# Side-chain swaps in a nanobody against a DUF6457 domain-containing protein

The starting design was a 117-residue nanobody (VHH) that sat across helical and loop segments of a DUF6457 domain-containing protein. All structures here are modelled, and every effect comes from a computed rating of the interface, not from an experiment. Residues are numbered sequentially along each chain, not by an antibody scheme.

Target sequence: MTVMDDWVTAACAELDLDPAEVSVPMVLDLAKDVAHQVLRPGAPVSAYLLGVAVGRGADPAATAARLSRLAGSWPVELDGTAPTG

Starting nanobody: QVQLQESGGGLVEAGGSLRLSCLGSGLTIKYYKMGWFRQAPGKEREFVASIKSGDGTTNYADSVKGRFTISRDNAKNTVYLQMSSLKPEDTAVYYCAGRSGGEDQVWGQGTQVTVSS

Modelled complex:
Amino acid sequence: MTVMDDWVTAACAELDLDPAEVSVPMVLDLAKDVAHQVLRPGAPVSAYLLGVAVGRGADPAATAARLSRLAGSWPVELDGTAPTG
Amino acid sequence: QVQLQESGGGLVEAGGSLRLSCLGSGLTIKYYKMGWFRQAPGKEREFVASIKSGDGTTNYADSVKGRFTISRDNAKNTVYLQMSSLKPEDTAVYYCAGRSGGEDQVWGQGTQVTVSS
């Protein structure tokens, strides 16, 4: 039993949700992909967007995978201009 | 602390081959767009090659297409530049660079490549 497990259980009870329907590892993996490849504040926003899509009937795993692929292909530009030191 | 460390530079005859390595410390290159730039004496630093973090899509400057190959080994936290059919105009200091999301870009210290005719 972890603090995360206890928290999720309590939060689900507050919201009348079944914690068995929640995949914490899936959400954390998505959050990592977005935080590292897009920007850190995008991680909680993406988790929220996933929840909105799932609440409208989208498949959780497929939707998280779509967002993770988007994060991995997110445009990042390398700049050839270097400070002189 | 975050560092990129290049190695593998040296003197090589025209037509020869050389492999550069870029080892990351304090960062996980898996999440980084990684690339190589080069700067010849008296010239501006120019793009050579890049490799995306996610799908590994590569991009090359026209001057090196077909001769250079960028690759990465995430398990070794290392990026490579395989250089073939080298020409004297490839002579430069080669710099490794990396960027994650909107964060500041990280640079290595550079490694000298000299191609003799």

On one side, the nanobody's Y31, S53, S100 and G102 met the target's helical H36–V38 stretch, while nanobody G54 made a backbone hydrogen bond with target G72. On the other, the target's V76–G80 loop lay along nanobody K33, R99 and Q105 and the framework residues F37 and W107.

Each round was compared with the parent, meaning the leading design at that point. All swaps are in the nanobody.

## Round 1: T57I

T57 in CDR2 had no consistent contact with the target. With isoleucine there, predicted binding was essentially unchanged, and the parent stayed. I57 made no lasting contact either, which probably explains the indifference.

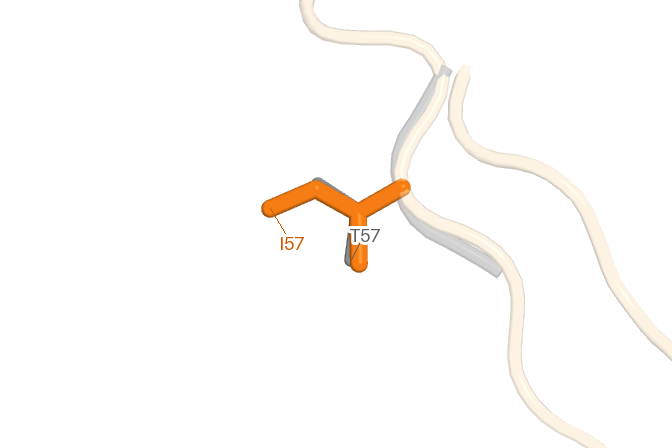
T57I, with no target residue near enough to draw; close-ups show old side chains in gray, new ones in orange and target residues in blue. Throughout, dashed lines are the polar contacts of just the one model drawn; some don't hold up in repeat predictions, and the text doesn't count them.

## Round 2: G35N/R99N

G35 in CDR1 grazed target L78, while R99 in CDR3 lay against target V76 and hydrogen-bonded to the E77 backbone. Predicted affinity decreased sharply, and the variant could not be placed reliably. Asparagine may have been too short to replace arginine or too large for the glycine site, but the two effects were not separated.

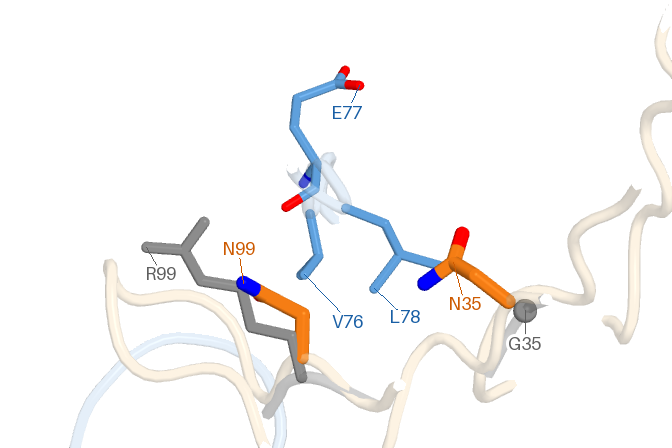
G35N/R99N laid onto the parent's pose, beside target V76, E77 and L78.

## Round 3: Y31L/S53A

Y31 in CDR1 rested on target H36 and Q37, and S53 in CDR2 hydrogen-bonded to Q37. Predicted binding was reduced, with no dependable pose. The pair removed an aromatic ring and both hydroxyls facing this helix, and either swap could have been responsible.

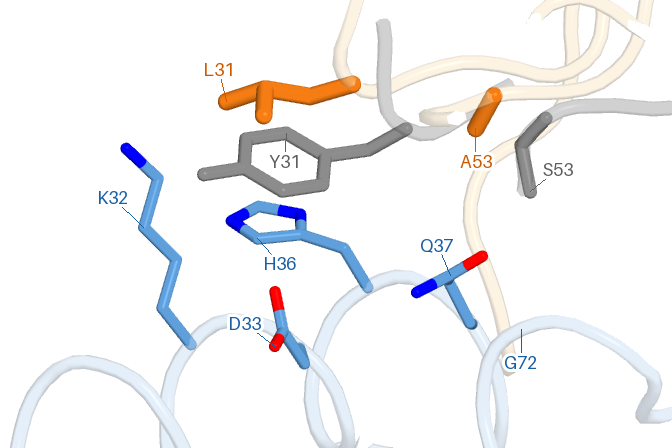
Y31L/S53A near target K32, D33, H36, Q37 and G72.

## Round 4: G98A

G98 in CDR3 only brushed target L78. Alanine left predicted affinity about level and was not kept. Its contact with L78 was just as faint, suggesting that a methyl group fitted but added little.

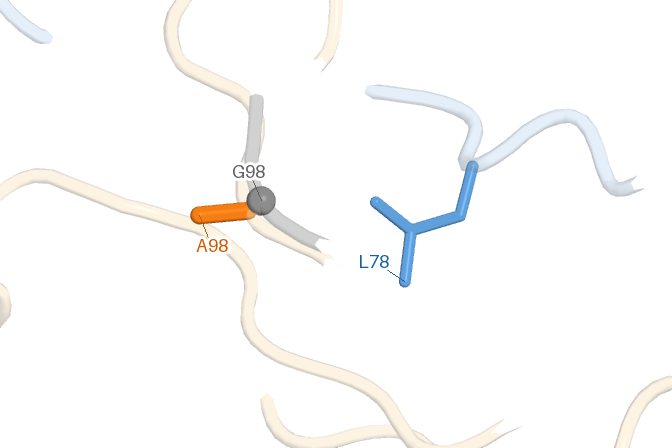
G98A beside target L78.

## Round 5: G98V

The same glycine at the edge of target L78 became valine. This was predicted to diminish binding, and the pose became uncertain. Since alanine was tolerated, the branched side chain may have exceeded the available room or disturbed the base of CDR3.

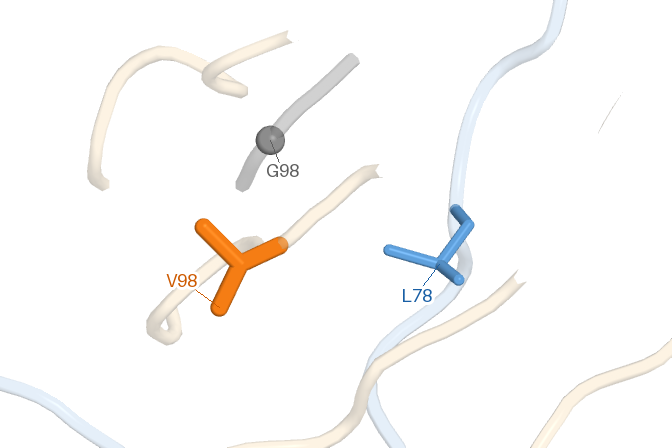
G98V beside target L78.

## Round 6: K33G

Nanobody K33 lay against target V76 and L78 and hydrogen-bonded to the V76 backbone. Predicted affinity decreased with glycine, and no trustworthy pose emerged. Lysine probably suited this loop because it offers both a hydrocarbon stem for nonpolar neighbours and an amine for a backbone carbonyl.

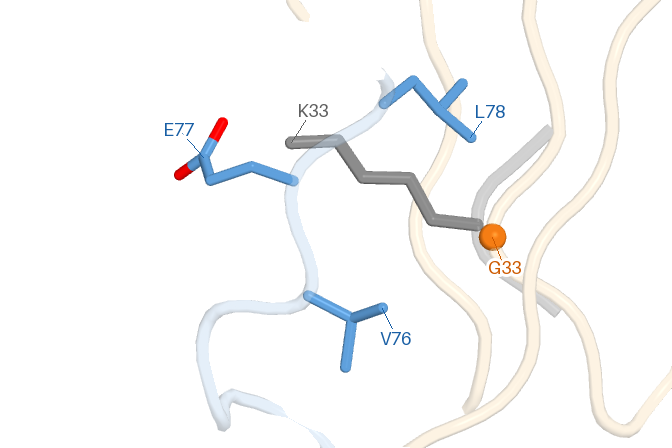
K33G beside target V76, E77 and L78.

## Round 7: S50H

S50 in CDR2 had marginal contact with target L78. Predicted binding was about the same with histidine, so the parent stood. The ring apparently found room without engaging L78 any more closely.

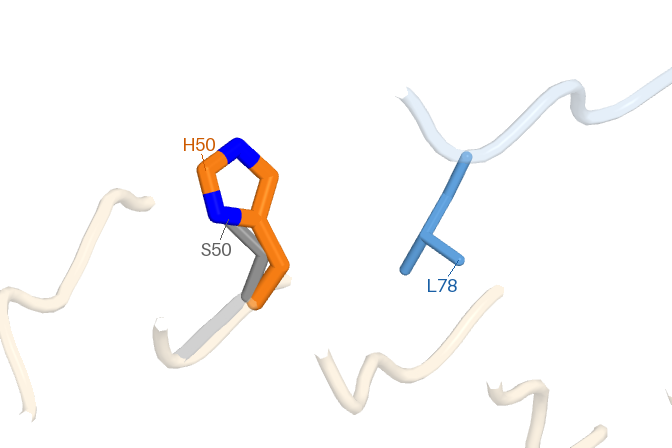
S50H near target L78.

## Round 8: G102Q/D104P

In CDR3, G102 made a backbone hydrogen bond with target V38, while D104 had no regular partner on the target. Predicted affinity increased, and this became the parent.

Q102 kept the backbone bond and added contact with target L39, and nanobody G101 gained a backbone bond with target H36. P104 stayed clear of the target, though proline might have stiffened the loop. Neither swap was tested alone, so the gain belongs to the pair.

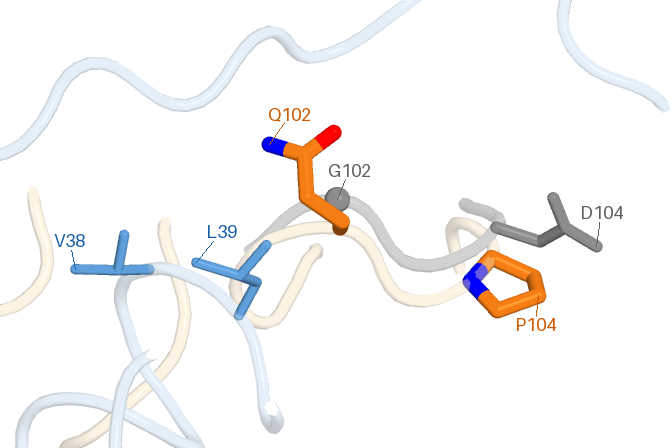
G102Q/D104P with target V38 and L39.

## Round 9: S53H

S53, the hydrogen-bond partner of target Q37, became histidine. Predicted binding was effectively unchanged, and the variant was set aside.

H53 touched target Q37, G72 and V76 and bonded to the W74 backbone, while nanobody K52 gained a bond to the target's G72 backbone. These gains may have been offset by losing the serine's bond and the one between nanobody G54 and target G72.

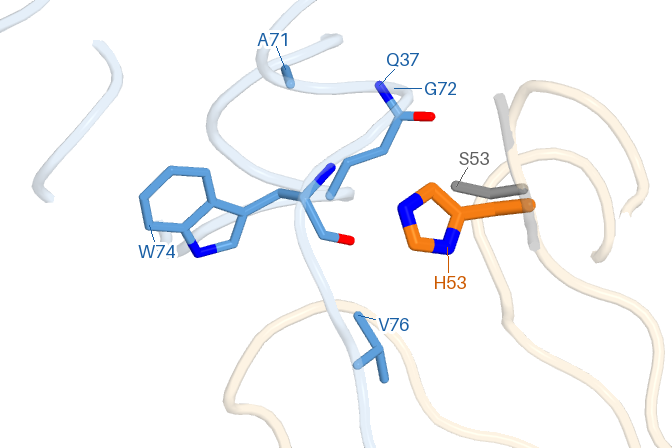
S53H among target Q37, A71, G72, W74 and V76.

## Round 10: Q105R

In this parent, Q105 in CDR3 contacted target L78 and A82 and hydrogen-bonded to the D79 backbone. Arginine was predicted to diminish binding.

R105 touched L78 and bonded to its backbone instead. Nanobody F37 and W107 both lost target G80, and W107 traded its bond to the A82 backbone for contact with P83. The longer side chain seems to have shifted the target's loop on the framework, and it formed no salt bridge with the acidic residues there.

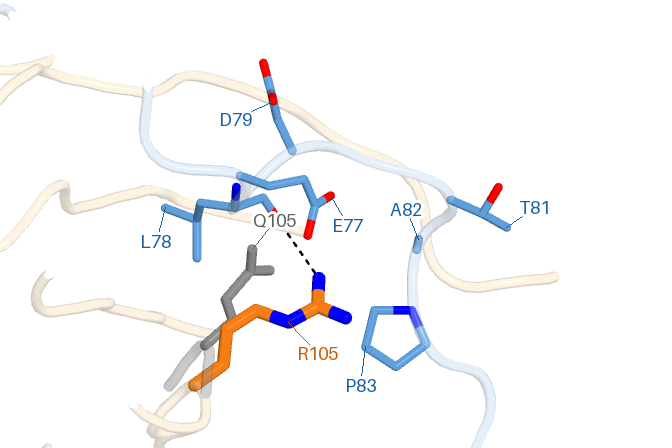
Q105R along target E77, L78, D79, T81, A82 and P83.

## Round 11: M34L/S53H/E103D

M34 in CDR1 skimmed target L78, S53 bonded to target Q37, and E103 in CDR3 formed a salt bridge with target R40. Together, the swaps improved predicted binding and were carried forward.

L34 remained peripheral, while the shorter D103 kept the salt bridge and also nestled against R40. H53 contacted target Q37, G72 and V76 and bonded to the A71 and W74 backbone. Nanobody K52 gained bonds to the target backbone at G72 and W74, while G54 lost its bond and F37 lost target D79. Since S53H alone had been neutral, the gain probably needed at least one of the other swaps.

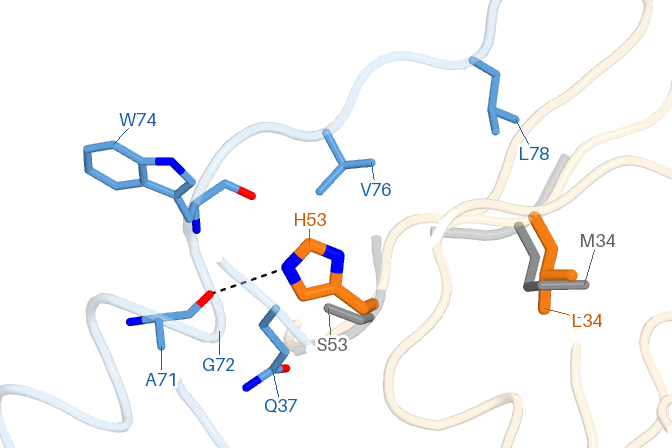
S53H and M34L from this variant, with target Q37, A71, G72, W74, V76 and L78.

## Round 12: I29F

I29 in CDR1 made no persistent target contact. Phenylalanine was predicted to boost binding, giving a new parent.

F29 did not engage the target either. However, nanobody Y31 now touched and hydrogen-bonded to target D33, and F37 regained target D79, although H53 lost its bond to target W74. The effect was probably indirect, perhaps through internal packing that repositioned CDR1.

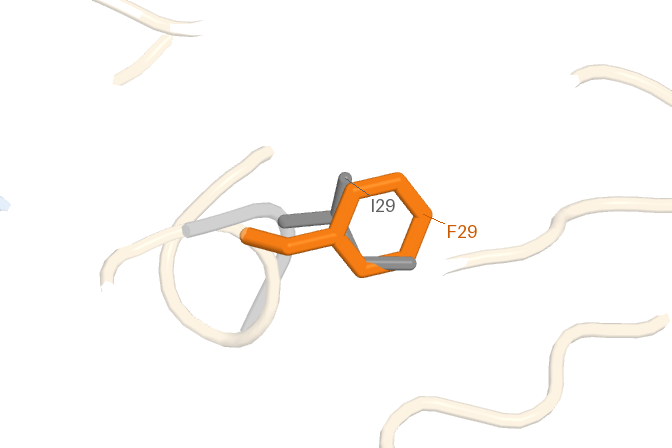
I29F, with no target residue within drawing range.

## Round 13: Y31V

Nanobody Y31 by now spanned target K32, D33, H36 and Q37, with a hydrogen bond to D33. Predicted binding was greatly reduced by valine.

V31 reached only H36, and nanobody K52 lost its bond to target W74. Tyrosine's broad ring and hydroxyl likely served this polar helix face better than an aliphatic group could, consistent with the leucine variant in round 3.

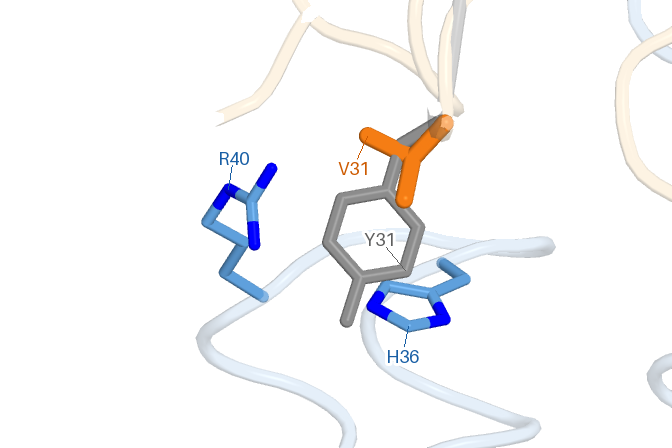
Y31V with the parent laid onto the new pose, near target H36 and R40.

## Round 14: K52L

K52 in CDR2 leaned on target S73 and hydrogen-bonded to the backbone of G72, S73 and W74. With leucine, predicted affinity increased, and the swap was kept.

L52 retained only the S73 contact, but its neighbours compensated: H53 bonded to the target backbone at A71 and W74, and D55 to that of G72. Nanobody Y31 lost target K32. Leucine may have let CDR2 settle more favourably while avoiding the cost of partly burying a charge.

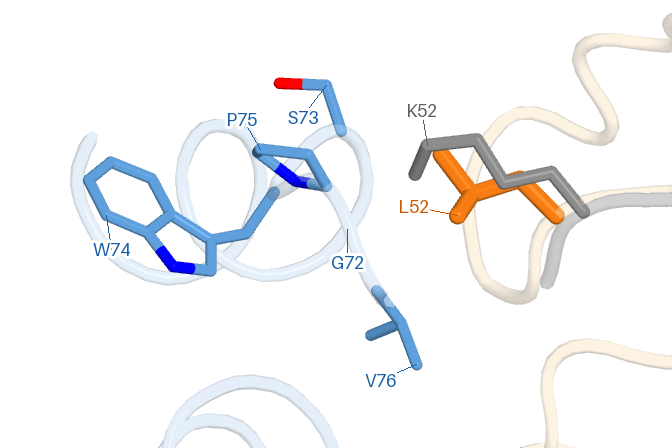
K52L beside target G72, S73, W74, P75 and V76.

## Round 15: S50P

S50, still at the fringe of target L78, became proline. Predicted affinity decreased steeply.

P50 had no stable target contact. Nanobody K33 lost target L78 and its bond to V76, and Y31 lost its bond to target D33. Because histidine had been tolerated, the likely problem was proline distorting the strand rather than side-chain size.

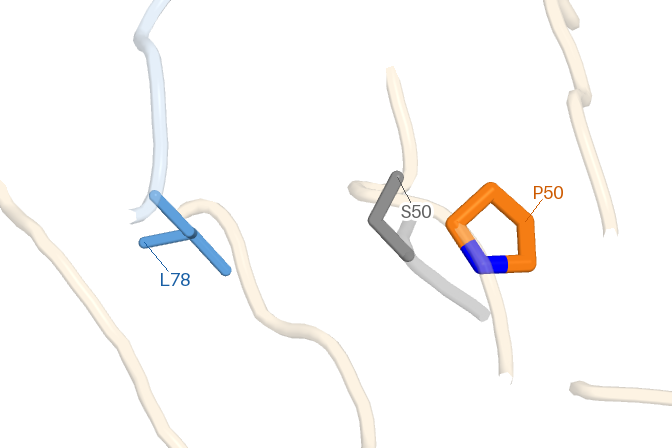
S50P near target L78.

## Round 16: G35Y/S100R/G101N

Nanobody G35 lightly touched target L78, while S100 and G101 both hydrogen-bonded to the target's H36 backbone. The combination was predicted to diminish binding severely.

Y35 contacted target L78 and bonded to the V76 backbone, and N101 touched target H36 and V38 and bonded to the A35 backbone. R100 bonded to H36 but brought its positive charge near target R40. Meanwhile, nanobody Y31 lost its bond to target D33, K33 lost L78, and F37 lost D79. Repulsion and crowding are both plausible, and no single swap can be blamed.

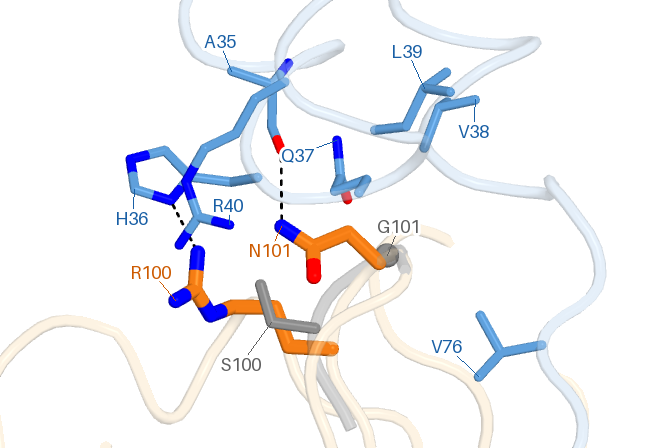
S100R and G101N from this variant, with target A35, H36, Q37, V38, L39, R40 and V76.

## Round 17: A97L/G98L/D103V

In CDR3, A97 and G98 bordered target L78, and D103 held the salt bridge to target R40. Predicted binding was much reduced.

L97 pressed against L78, but L98 and V103 had no sustained target contact. Nanobody F37 lost target L78 and D79, and Y31 lost its bond to target D33. The missing salt bridge, the added bulk or both could explain this, and bulk at 98 would fit round 5.

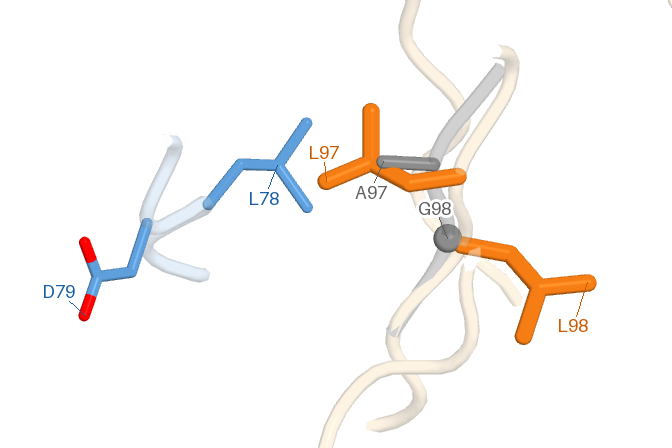
A97L and G98L from this variant, near target L78 and D79.

## Round 18: R99I

R99 still lay against target V76 and bonded to the E77 backbone. Isoleucine brought a large decrease in predicted affinity and left the pose unresolved. Like asparagine in round 2, it lacks arginine's length and charged tip, which suggests that hydrophobic contact alone was not enough here.

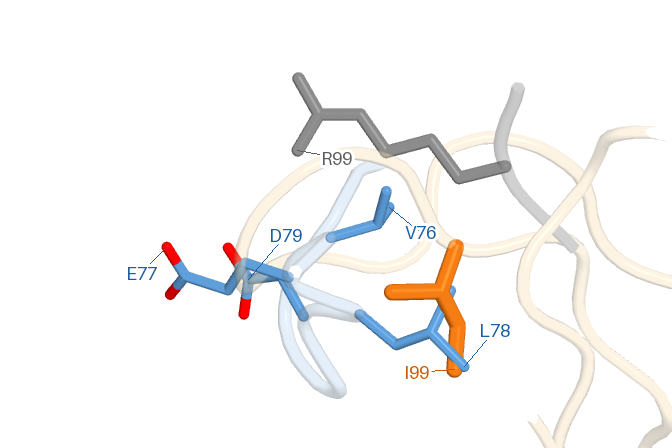
R99I laid onto the parent's pose, beside target V76, E77, L78 and D79.

## Round 19: G101Q

G101 made its backbone hydrogen bond with target H36. Predicted binding was reduced with glutamine.

Q101 touched target Q37, V38 and V76 and bonded to the Q37 and P75 backbone, but the H36 bond disappeared. Nanobody H53 lost target V76 and its bond to A71, and F37 lost target D79. Despite some added contacts elsewhere, the side chain probably displaced a better arrangement.

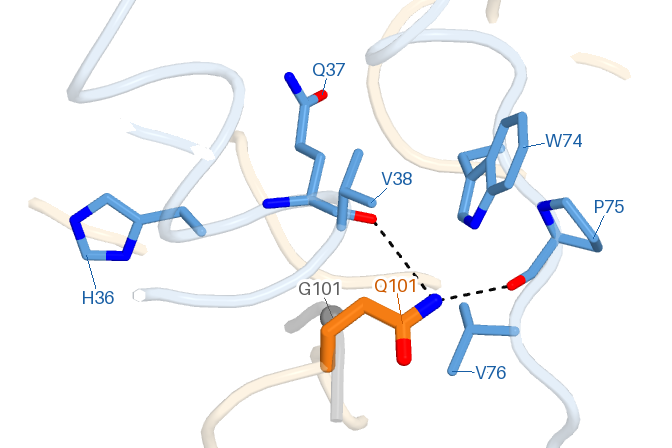
G101Q among target H36, Q37, V38, W74, P75 and V76.

## The final design

The best design came from round 14 and carried I29F/M34L/K52L/S53H/G102Q/E103D/D104P. Its predicted binding was greatly improved over the start, and its interface was modelled with confidence.

Final nanobody: QVQLQESGGGLVEAGGSLRLSCLGSGLTFKYYKLGWFRQAPGKEREFVASILHGDGTTNYADSVKGRFTISRDNAKNTVYLQMSSLKPEDTAVYYCAGRSGQDPQVWGQGTQVTVSS

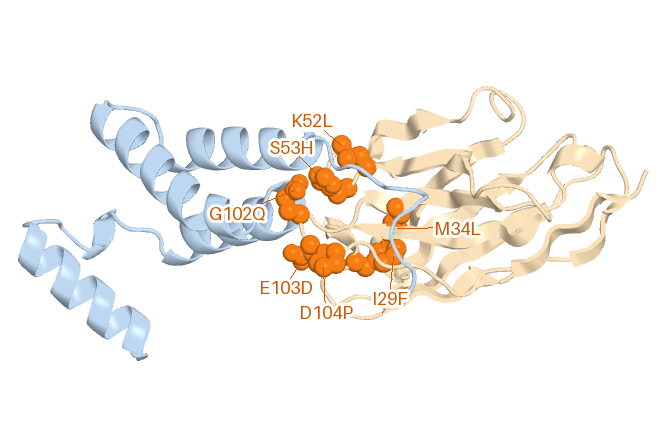
The final complex, with the target in pale blue, the nanobody in pale orange and the changed side chains as orange spheres.

## What the predictions favor for this target

At the target's D33–Q37 helix face, the predictions favor tyrosine at nanobody position 31, supported indirectly by F29, and glycine at 101 for close backbone pairing. The Q102/P104 pair and an acidic residue at 103 suit the neighbouring target L39 and R40, though their separate contributions are unknown. Against target A71–W74, leucine is favored over lysine at nanobody position 52, alongside H53.

The target's V76–T84 loop appears to want long side chains that combine surface contact with bonds to its backbone, as nanobody K33, R99 and Q105 do, backed by the aromatic F37 and W107.

In the nanobody, the predictions argue against shortening 31, 33 or 99, putting proline at 50 or arginine at 105, and going beyond alanine at 98. Bulk at 35 and positive charge near target R40 are also suspect, though tested only in combinations. Extra contacts at one position are a poor guide when the established ones around it are lost.